Mutating a minibinder against Sporolactobacillus seryl-tRNA synthetase

The target is seryl-tRNA synthetase from Sporolactobacillus, possibly just one domain of it.

Target sequence: MADSNSEVTFAIVEHYGVLATESSGWTKEFNLVSWNQREAKYDIRSWAPDKKKMRRGITLTGLECDTLKRLLNRHPLASSASNTSNGTPVQISQS

Starting binder, 63 residues: SKIARELRESFENIDEIMDFLESLGVKVPEEVSGEEAVKLAENYAKDEKELRRLVEEYLKARQ

The predicted pose of the binder on its target:
């Protein structure tokens, strides 16, 4: 291997989904990513369409991701953004 | 390059490398590739010996 070591390496081991897509084609994604051939971790970040460029993101352990799942389930944010554009108290209610 | 190897061996992900570079005063673009991150380090450090010293100092400070 020429060890073109000209870059940090990564592999998207599993793609779970796209959280948002920009008109530029950049996507904010939830993935399982192996950085530099190390044990893969959950990862939330924005990627270029060709997956060669990225923005800063968050790497989560399995335990952290499990905790996040539970928090999201406890605090549903449904489509409240469409109903509460100001971000004053957003209530999780029947209506 | 040996600089890229040092970065890959010393840091878990691109975010840690960006944090390291910022600690040196390097302006890191919001959108970066693995190759660009290496080039930023290569432009800052004269060679891999200097980079290794900087990385070691940075990592020790985080302990």
């Amino acid at each position: 291997m020429a060890d073109s070591n000209s870059e940090v390496t990564f592999a998207i081991v599993e793609h779970y989904g796209v959280l948002a897509t920009e008109s530029s084609g950049w996507t904010k994604e939830f993935n399982l990513v192996s950085w530099n051939q190390r044990e893969a971790k959950y990862d939330i970040r924005s990627w270029a369409p060709d997956k060669k460029k990225m923005r800063r993101g968050i790497t989560l352990t399995g335990l952290e991701c499990d905790t996040l799942k539970r928090l999201l389930n406890r605090h549903p944010l449904a489509s409240s953004a469409s109903n509460t554009s100001n971000g004053t108290p957003v209530q999780i209610s029947q209506s | 390059s040996k600089i890229a190897r040092e970065l890959r061996e010393s840091f878990e992900n691109i975010d840690e490398i960006m944090d390291f570079l910022e600690s040196l005063g390097v302006k890191v673009p919001e959108e970066v590739s693995g190759e660009e991150a290496v080039k930023l380090a290569e432009n800052y450090a004269k060679d891999e010996k200097e980079l290794r010293r900087l990385v070691e100092e940075y990592l020790k400070a985080r302990q």

All structures and binding outcomes here are computed predictions, so experiments might show something different.

Step 1 is E6R/V32I/E35S, computed to bind more tightly than the starting design. Binder E35, in helix 3, sits near the like charge of target E7, whereas the neutral S35 only grazes it. Relief of that repulsion is a plausible explanation, though no mutation is tested alone. Binder loop residue 32 keeps its backbone hydrogen bond with target M54, and position 6 in helix 1 has no lasting contact before or after. Binder M18 loses a backbone hydrogen bond to target R56. All three mutations carry forward.

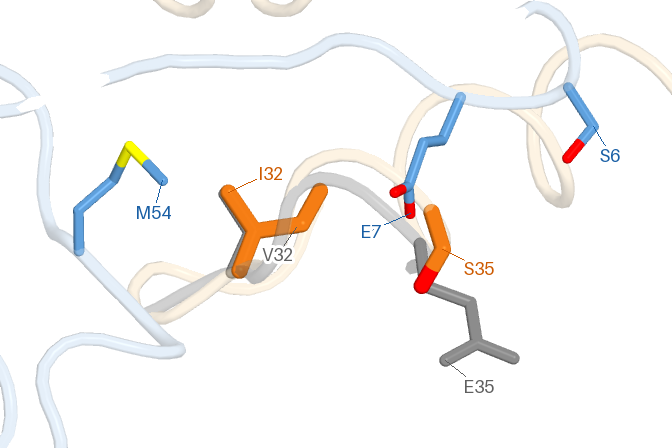
V32I/E35S with target S6, E7 and M54, showing old side chains in gray, new ones in orange and target residues in blue. Only one of the repeated predictions is pictured each time, with dashes for its possible hydrogen bonds; the text goes by what most predictions agree on, which may be fewer bonds.

Step 2 is S1K, and predicted binding is reduced. The backbone of the binder's N-terminal serine hydrogen bonds to the backbone of target N5, while lysine finds no stable contact. Lysine has the same backbone groups, so it may act by changing how the chain end lies. The mutation is dropped.

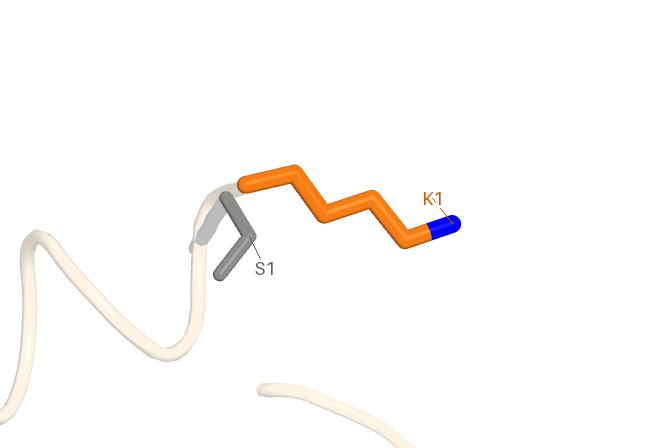
S1K, with no target residue near enough to draw.

Step 3 introduces E9I/E31D/V38A, and the target is expected to find this binder a far looser partner. In the binder's loop, D31 keeps the contact with target W26 and the salt bridge to target R55, but no longer packs against that arginine as E31 does. In helix 3, V38A reduces packing on target E7 to a light touch. In helix 1, I9 gains a backbone hydrogen bond to target R38. The shorter side chains at 31 and 38 may give up useful packing. The step 1 design stays.

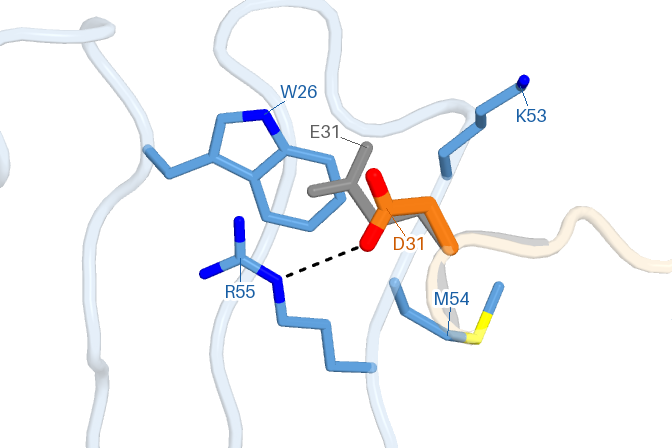
E31D with target W26, K53, M54 and R55.

Step 4 is R8E/N13Y/I32T, with affinity estimated to be lower than that of the best design so far. Binder R8, in helix 1, hydrogen bonds to target N5 and the backbone of target E7; glutamate bonds to target T9 instead. In the following loop, Y13 lies against target W35 and T59 but lacks the asparagine's hydrogen bond to T59. Binder T32 keeps the backbone bond to target M54. Reversing a charge near the acidic target E7 could contribute to the loss. Nothing is kept.

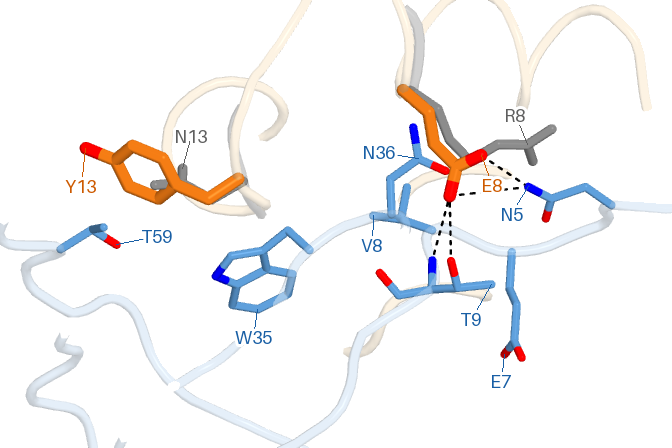
R8E/N13Y with target N5, E7, T9, W35 and T59.

Step 5 is E22W/E30Y/S33K, for which modelled affinity falls steeply. Binder E22 in helix 2 and E30 in the next loop form salt bridges with target R56 and R55, respectively. W22 has no persistent contact, and Y30 retains only the packing on R55. Binder K33 now rests against target K53, a like charge. Although binder D15 gains a salt bridge to R56, removing acids and adding a lysine probably suits this basic stretch poorly. The set is discarded.

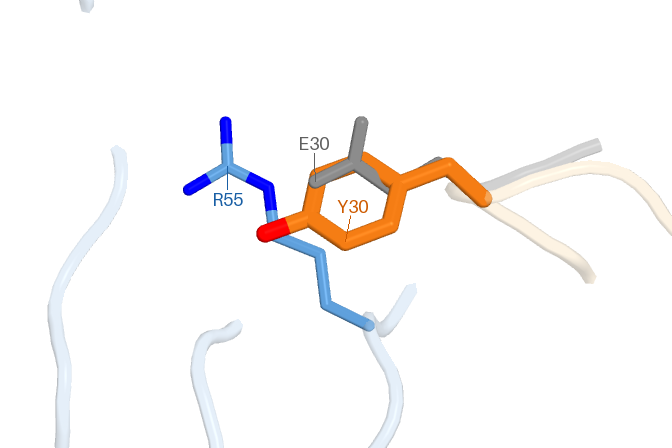
E30Y with target R55.

Step 6, R8I/D15R/E36D, is computed to bind much more weakly. The variant cannot be placed reliably on the target, so its contacts are unknown. Beforehand, binder D15 in helix 2 pairs with target R45 and hydrogen bonds to the backbone of target G57, and an arginine there would presumably be repelled. Isoleucine cannot make the side-chain hydrogen bonds of binder R8, and E36D shortens the helix 3 acid that reaches target K53. The step 1 design stays.

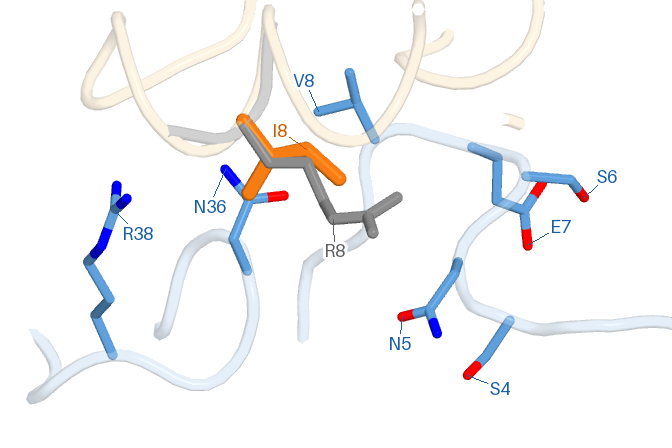
R8I laid onto the earlier design's pose, with target N5, E7, N36 and R38.

Step 7 is E9S/I32E/S35N, after which predicted binding is greatly reduced. Binder position 9 still only brushes target R38, E32 keeps the backbone bond to target M54, and N35 lightly meets target E7 and V8. Binder V38 adds packing against target V8. These contacts do not explain the loss, and the mutations are dropped.

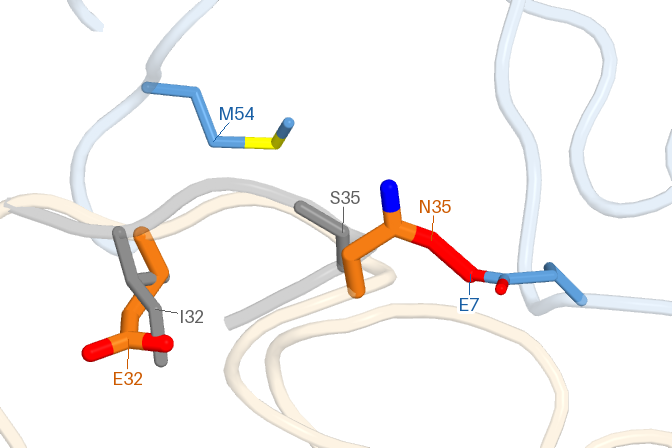
I32E/S35N with target E7 and M54.

Step 8 introduces M18V/E31Q/G34M, which is expected to leave the binder about as tight a partner as before. In helix 3, binder G34 hardly reaches the target, while methionine packs against target V8, T9, F10 and W35. However, binder Q31 loses the salt bridge and packing with target R55, and V18 in helix 2 largely loses touch with target R56. Binder S1, A4 and R8 also shed contacts. Gains and losses may cancel, and the set is not carried forward.

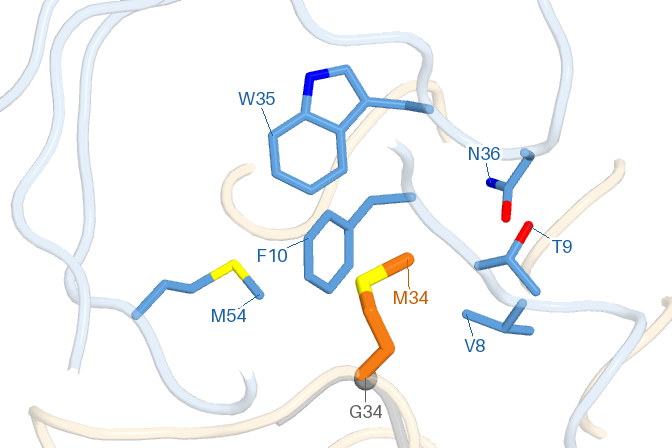
G34M with target V8, T9, F10 and W35.

Step 9 is N13V/G34S/E50D, with affinity estimated to be higher than that of the best design so far. Binder S34 hydrogen bonds to the backbone of target V8 and packs against target V8 and F10. Binder V13 replaces the hydrogen bond to target T59 with packing and stays against target W35. Position 50, in helix 4, has no lasting contact either way. The backbones of binder F11 and E12 gain hydrogen bonds to target N36, while binder S1 and V38 lose contacts and A4 shifts from target S6 to E7. A closer fit at 13, 34 or both is the likely benefit. All three mutations carry forward.

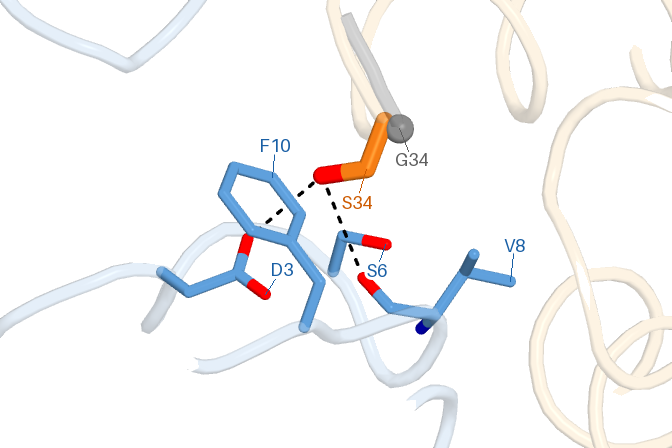
G34S with target D3, S6, V8 and F10.

Step 10 is V13T/D15V/S35H, and modelled affinity falls far below that of the step 9 design. No trustworthy bound structure emerges. Valine cannot supply binder D15's salt bridge to target R45 or its side-chain hydrogen bonding, which makes D15V a suspect. V13T also adds a hydroxyl where the binder meets target W35 and T59, while S35H changes a residue with no settled contact. Nothing is kept.

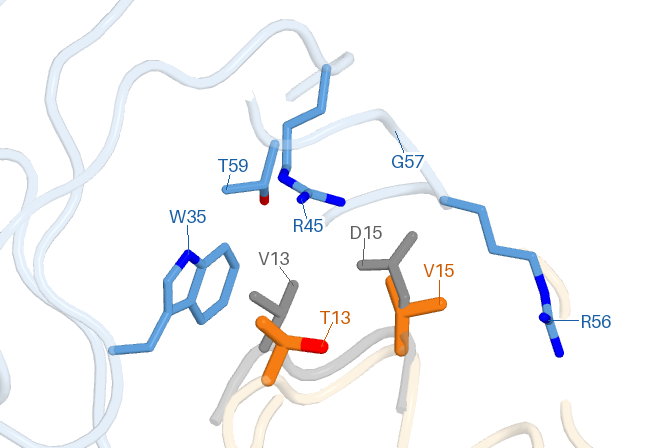
V13T/D15V with target W35, R45, R56, G57 and T59.

Step 11 is V13T alone, and computed binding is essentially unaltered. Threonine, similar in shape to valine, stays against target W35, though packing with target T59 and the backbone bond from binder F11 to target N36 disappear. This tolerance suggests that the loss in step 10 involves D15V, S35H or both. The binder keeps V13.

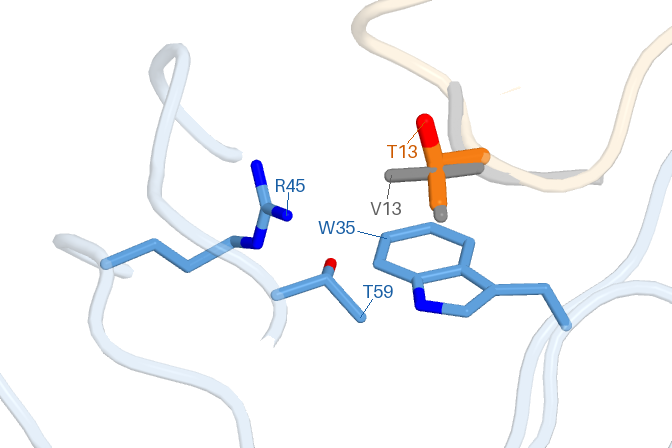
V13T with target W35, R45 and T59.

Step 12 is A4K/E9I/M18F, and predicted binding is sharply reduced. In the best design so far, binder A4 in helix 1 rests on target E7, the E9 backbone bonds to target R38, and M18 lies against target R56. The variant's placement is too uncertain to read contacts from. Bulkier residues at 4 or 18 might crowd the interface, but E9I, also present in step 3, cannot be excluded. The set is dropped.

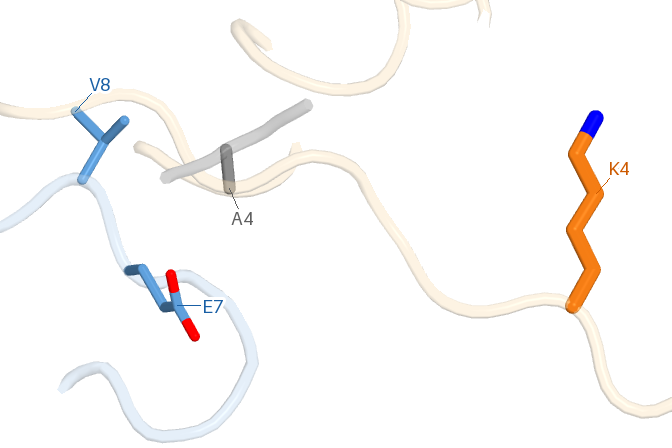
A4K laid onto the earlier design's pose, with target E7 and V8.

Step 13 introduces S34P, and the target is expected to find this binder a tighter partner. Proline gives up serine's hydrogen bond to the target V8 backbone, keeps the packing with target V8 and F10, and adds target M54. Its compact nonpolar ring seems to suit this hydrophobic patch, and its rigidity may steady the start of helix 3. Here the gain belongs to a single mutation, which carries forward.

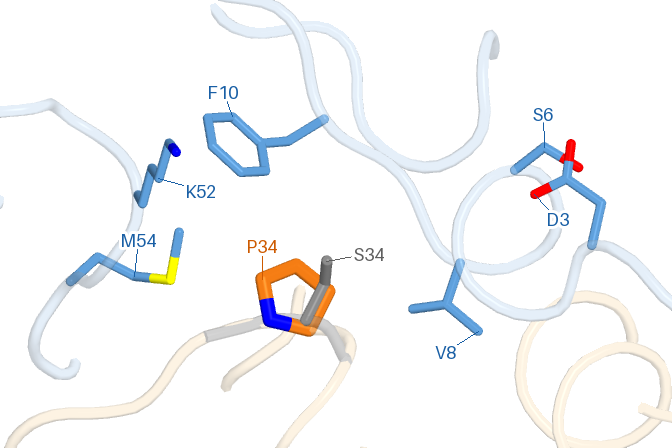
S34P with target V8, F10, K52 and M54.

Step 14 is A4Y/V13F/I14M, with affinity estimated to be far lower than that of the step 13 design. Binder Y4 spreads over target N5 through V8 and hydrogen bonds to the E7 backbone, where alanine makes only slight contact. Binder F13 adds target K41 to its neighbours, and M14 in helix 2 meets target W35 and M54 as isoleucine does. Yet binder F11 and E12 lose their backbone bonds to target N36. The larger residues may displace that loop despite their added contacts. Nothing is kept.

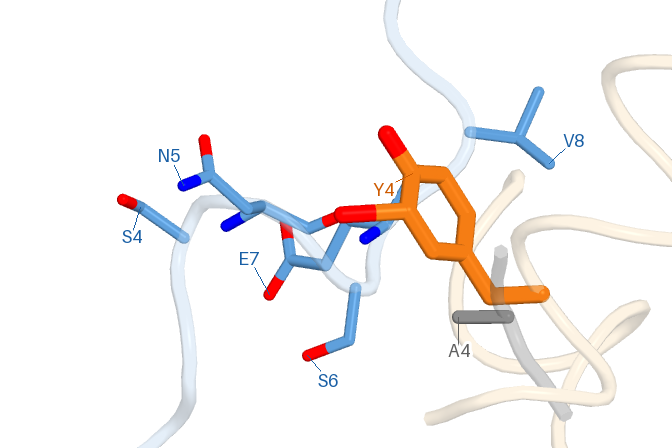
A4Y with target S4, N5, S6, E7 and V8.

Step 15 is F11W/S33P/E36F, for which modelled affinity falls a long way. There is no dependable bound arrangement to inspect. E36F removes the binder acid that pairs with target K53. F11W enlarges a loop residue whose backbone bonds to target N36, and S33P constrains the loop that skims target K52 to M54. Any of these could matter, and the step 13 design stays.

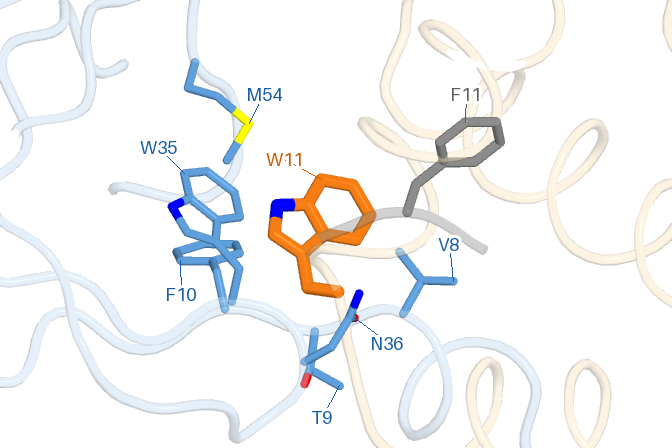
F11W laid onto the earlier design's pose, with target V8, F10, W35 and N36.

Step 16, D19S, is computed to bind about as well as the best design so far. In binder helix 2, a salt bridge to target R56 becomes a hydrogen bond to the same residue. With binder E22 still pairing with R56, a neutral polar contact at 19 may be enough. D19 is retained.

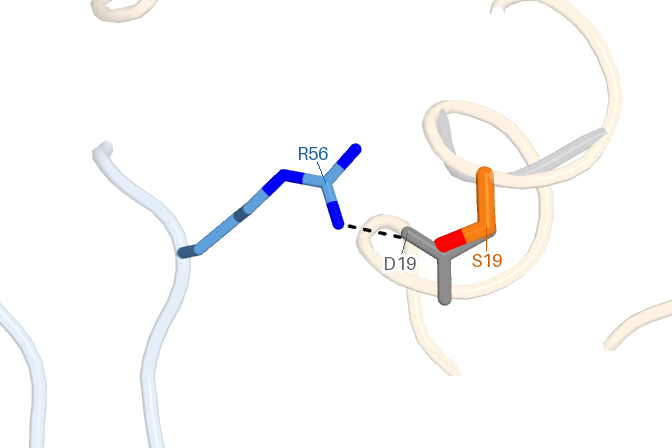
D19S with target R56.

Step 17 is S1F/E12Q/I14F, after which predicted binding is much reduced. Binder loop residue E12 has a salt bridge to target K41, packing with target R38 and a backbone bond to target N36, and glutamine only grazes these residues. Binder F14 still meets target W35 and M54, and position 1 remains marginal. New links from binder R8 to target E7 and binder S35 to target D3 do not compensate. The lost charge at 12 or the added bulk at 14 may unseat the loop. The set is dropped.

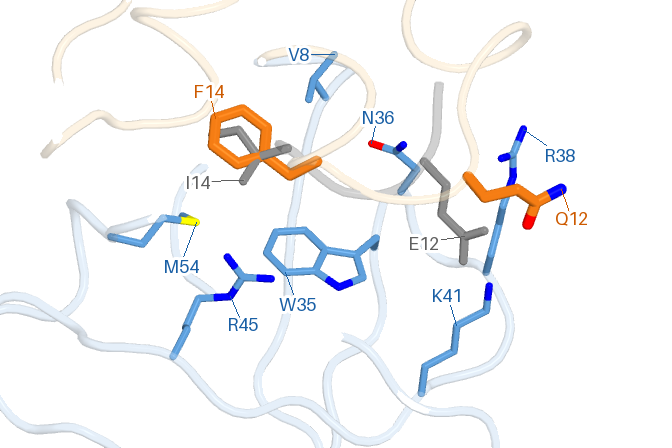
E12Q/I14F with target W35, N36, R38, K41 and M54.

The best design overall comes from step 13. It carries E6R/N13V/V32I/G34P/E35S/E50D relative to the start and is predicted to bind far better, with a confidently modelled interface.

Final binder: SKIARRLRESFEVIDEIMDFLESLGVKVPEEISPSEAVKLAENYAKDEKDLRRLVEEYLKARQ

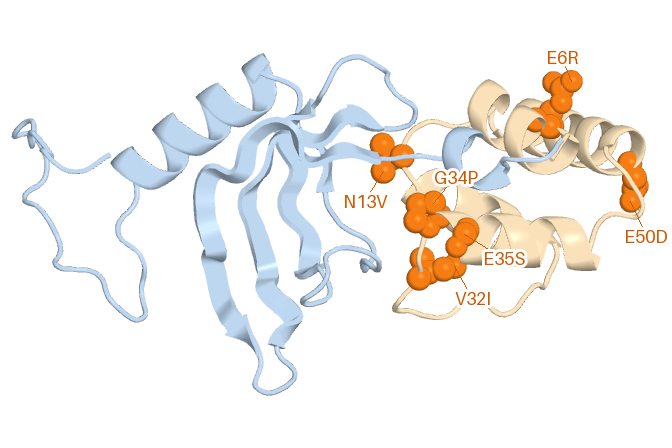
The whole final complex, with the target in pale blue, the binder in pale orange and side chains that differ from the start as orange spheres.

The predictions favor a binder that meets this target's basic residues with acids: binder E12 for target K41, D15 for R45, D19 and E22 for R56, E30 and E31 for R55, and E36 for K53. Serine does about as well at 19, and the evidence for the other acids comes from combined mutations. Near the acidic target E7, the favored design instead has a neutral serine at binder 35 and arginines at 5 and 8.

They also favor modestly sized nonpolar side chains on the target's hydrophobic surface. The clearest case is binder P34 against target V8, F10 and M54. Binder I17 and V38 also cover target V8, while I14 and valine or threonine at 13 sit on target W35. Backbone hydrogen bonds hold binder 11 and 12 to target N36, and binder 32 to target M54. The predictions argue against stripping acids from the basic patches, placing like charges face to face, putting lysine at binder position 1, and adding several bulky residues at once around binder positions 4, 11, 13, 14 and 18.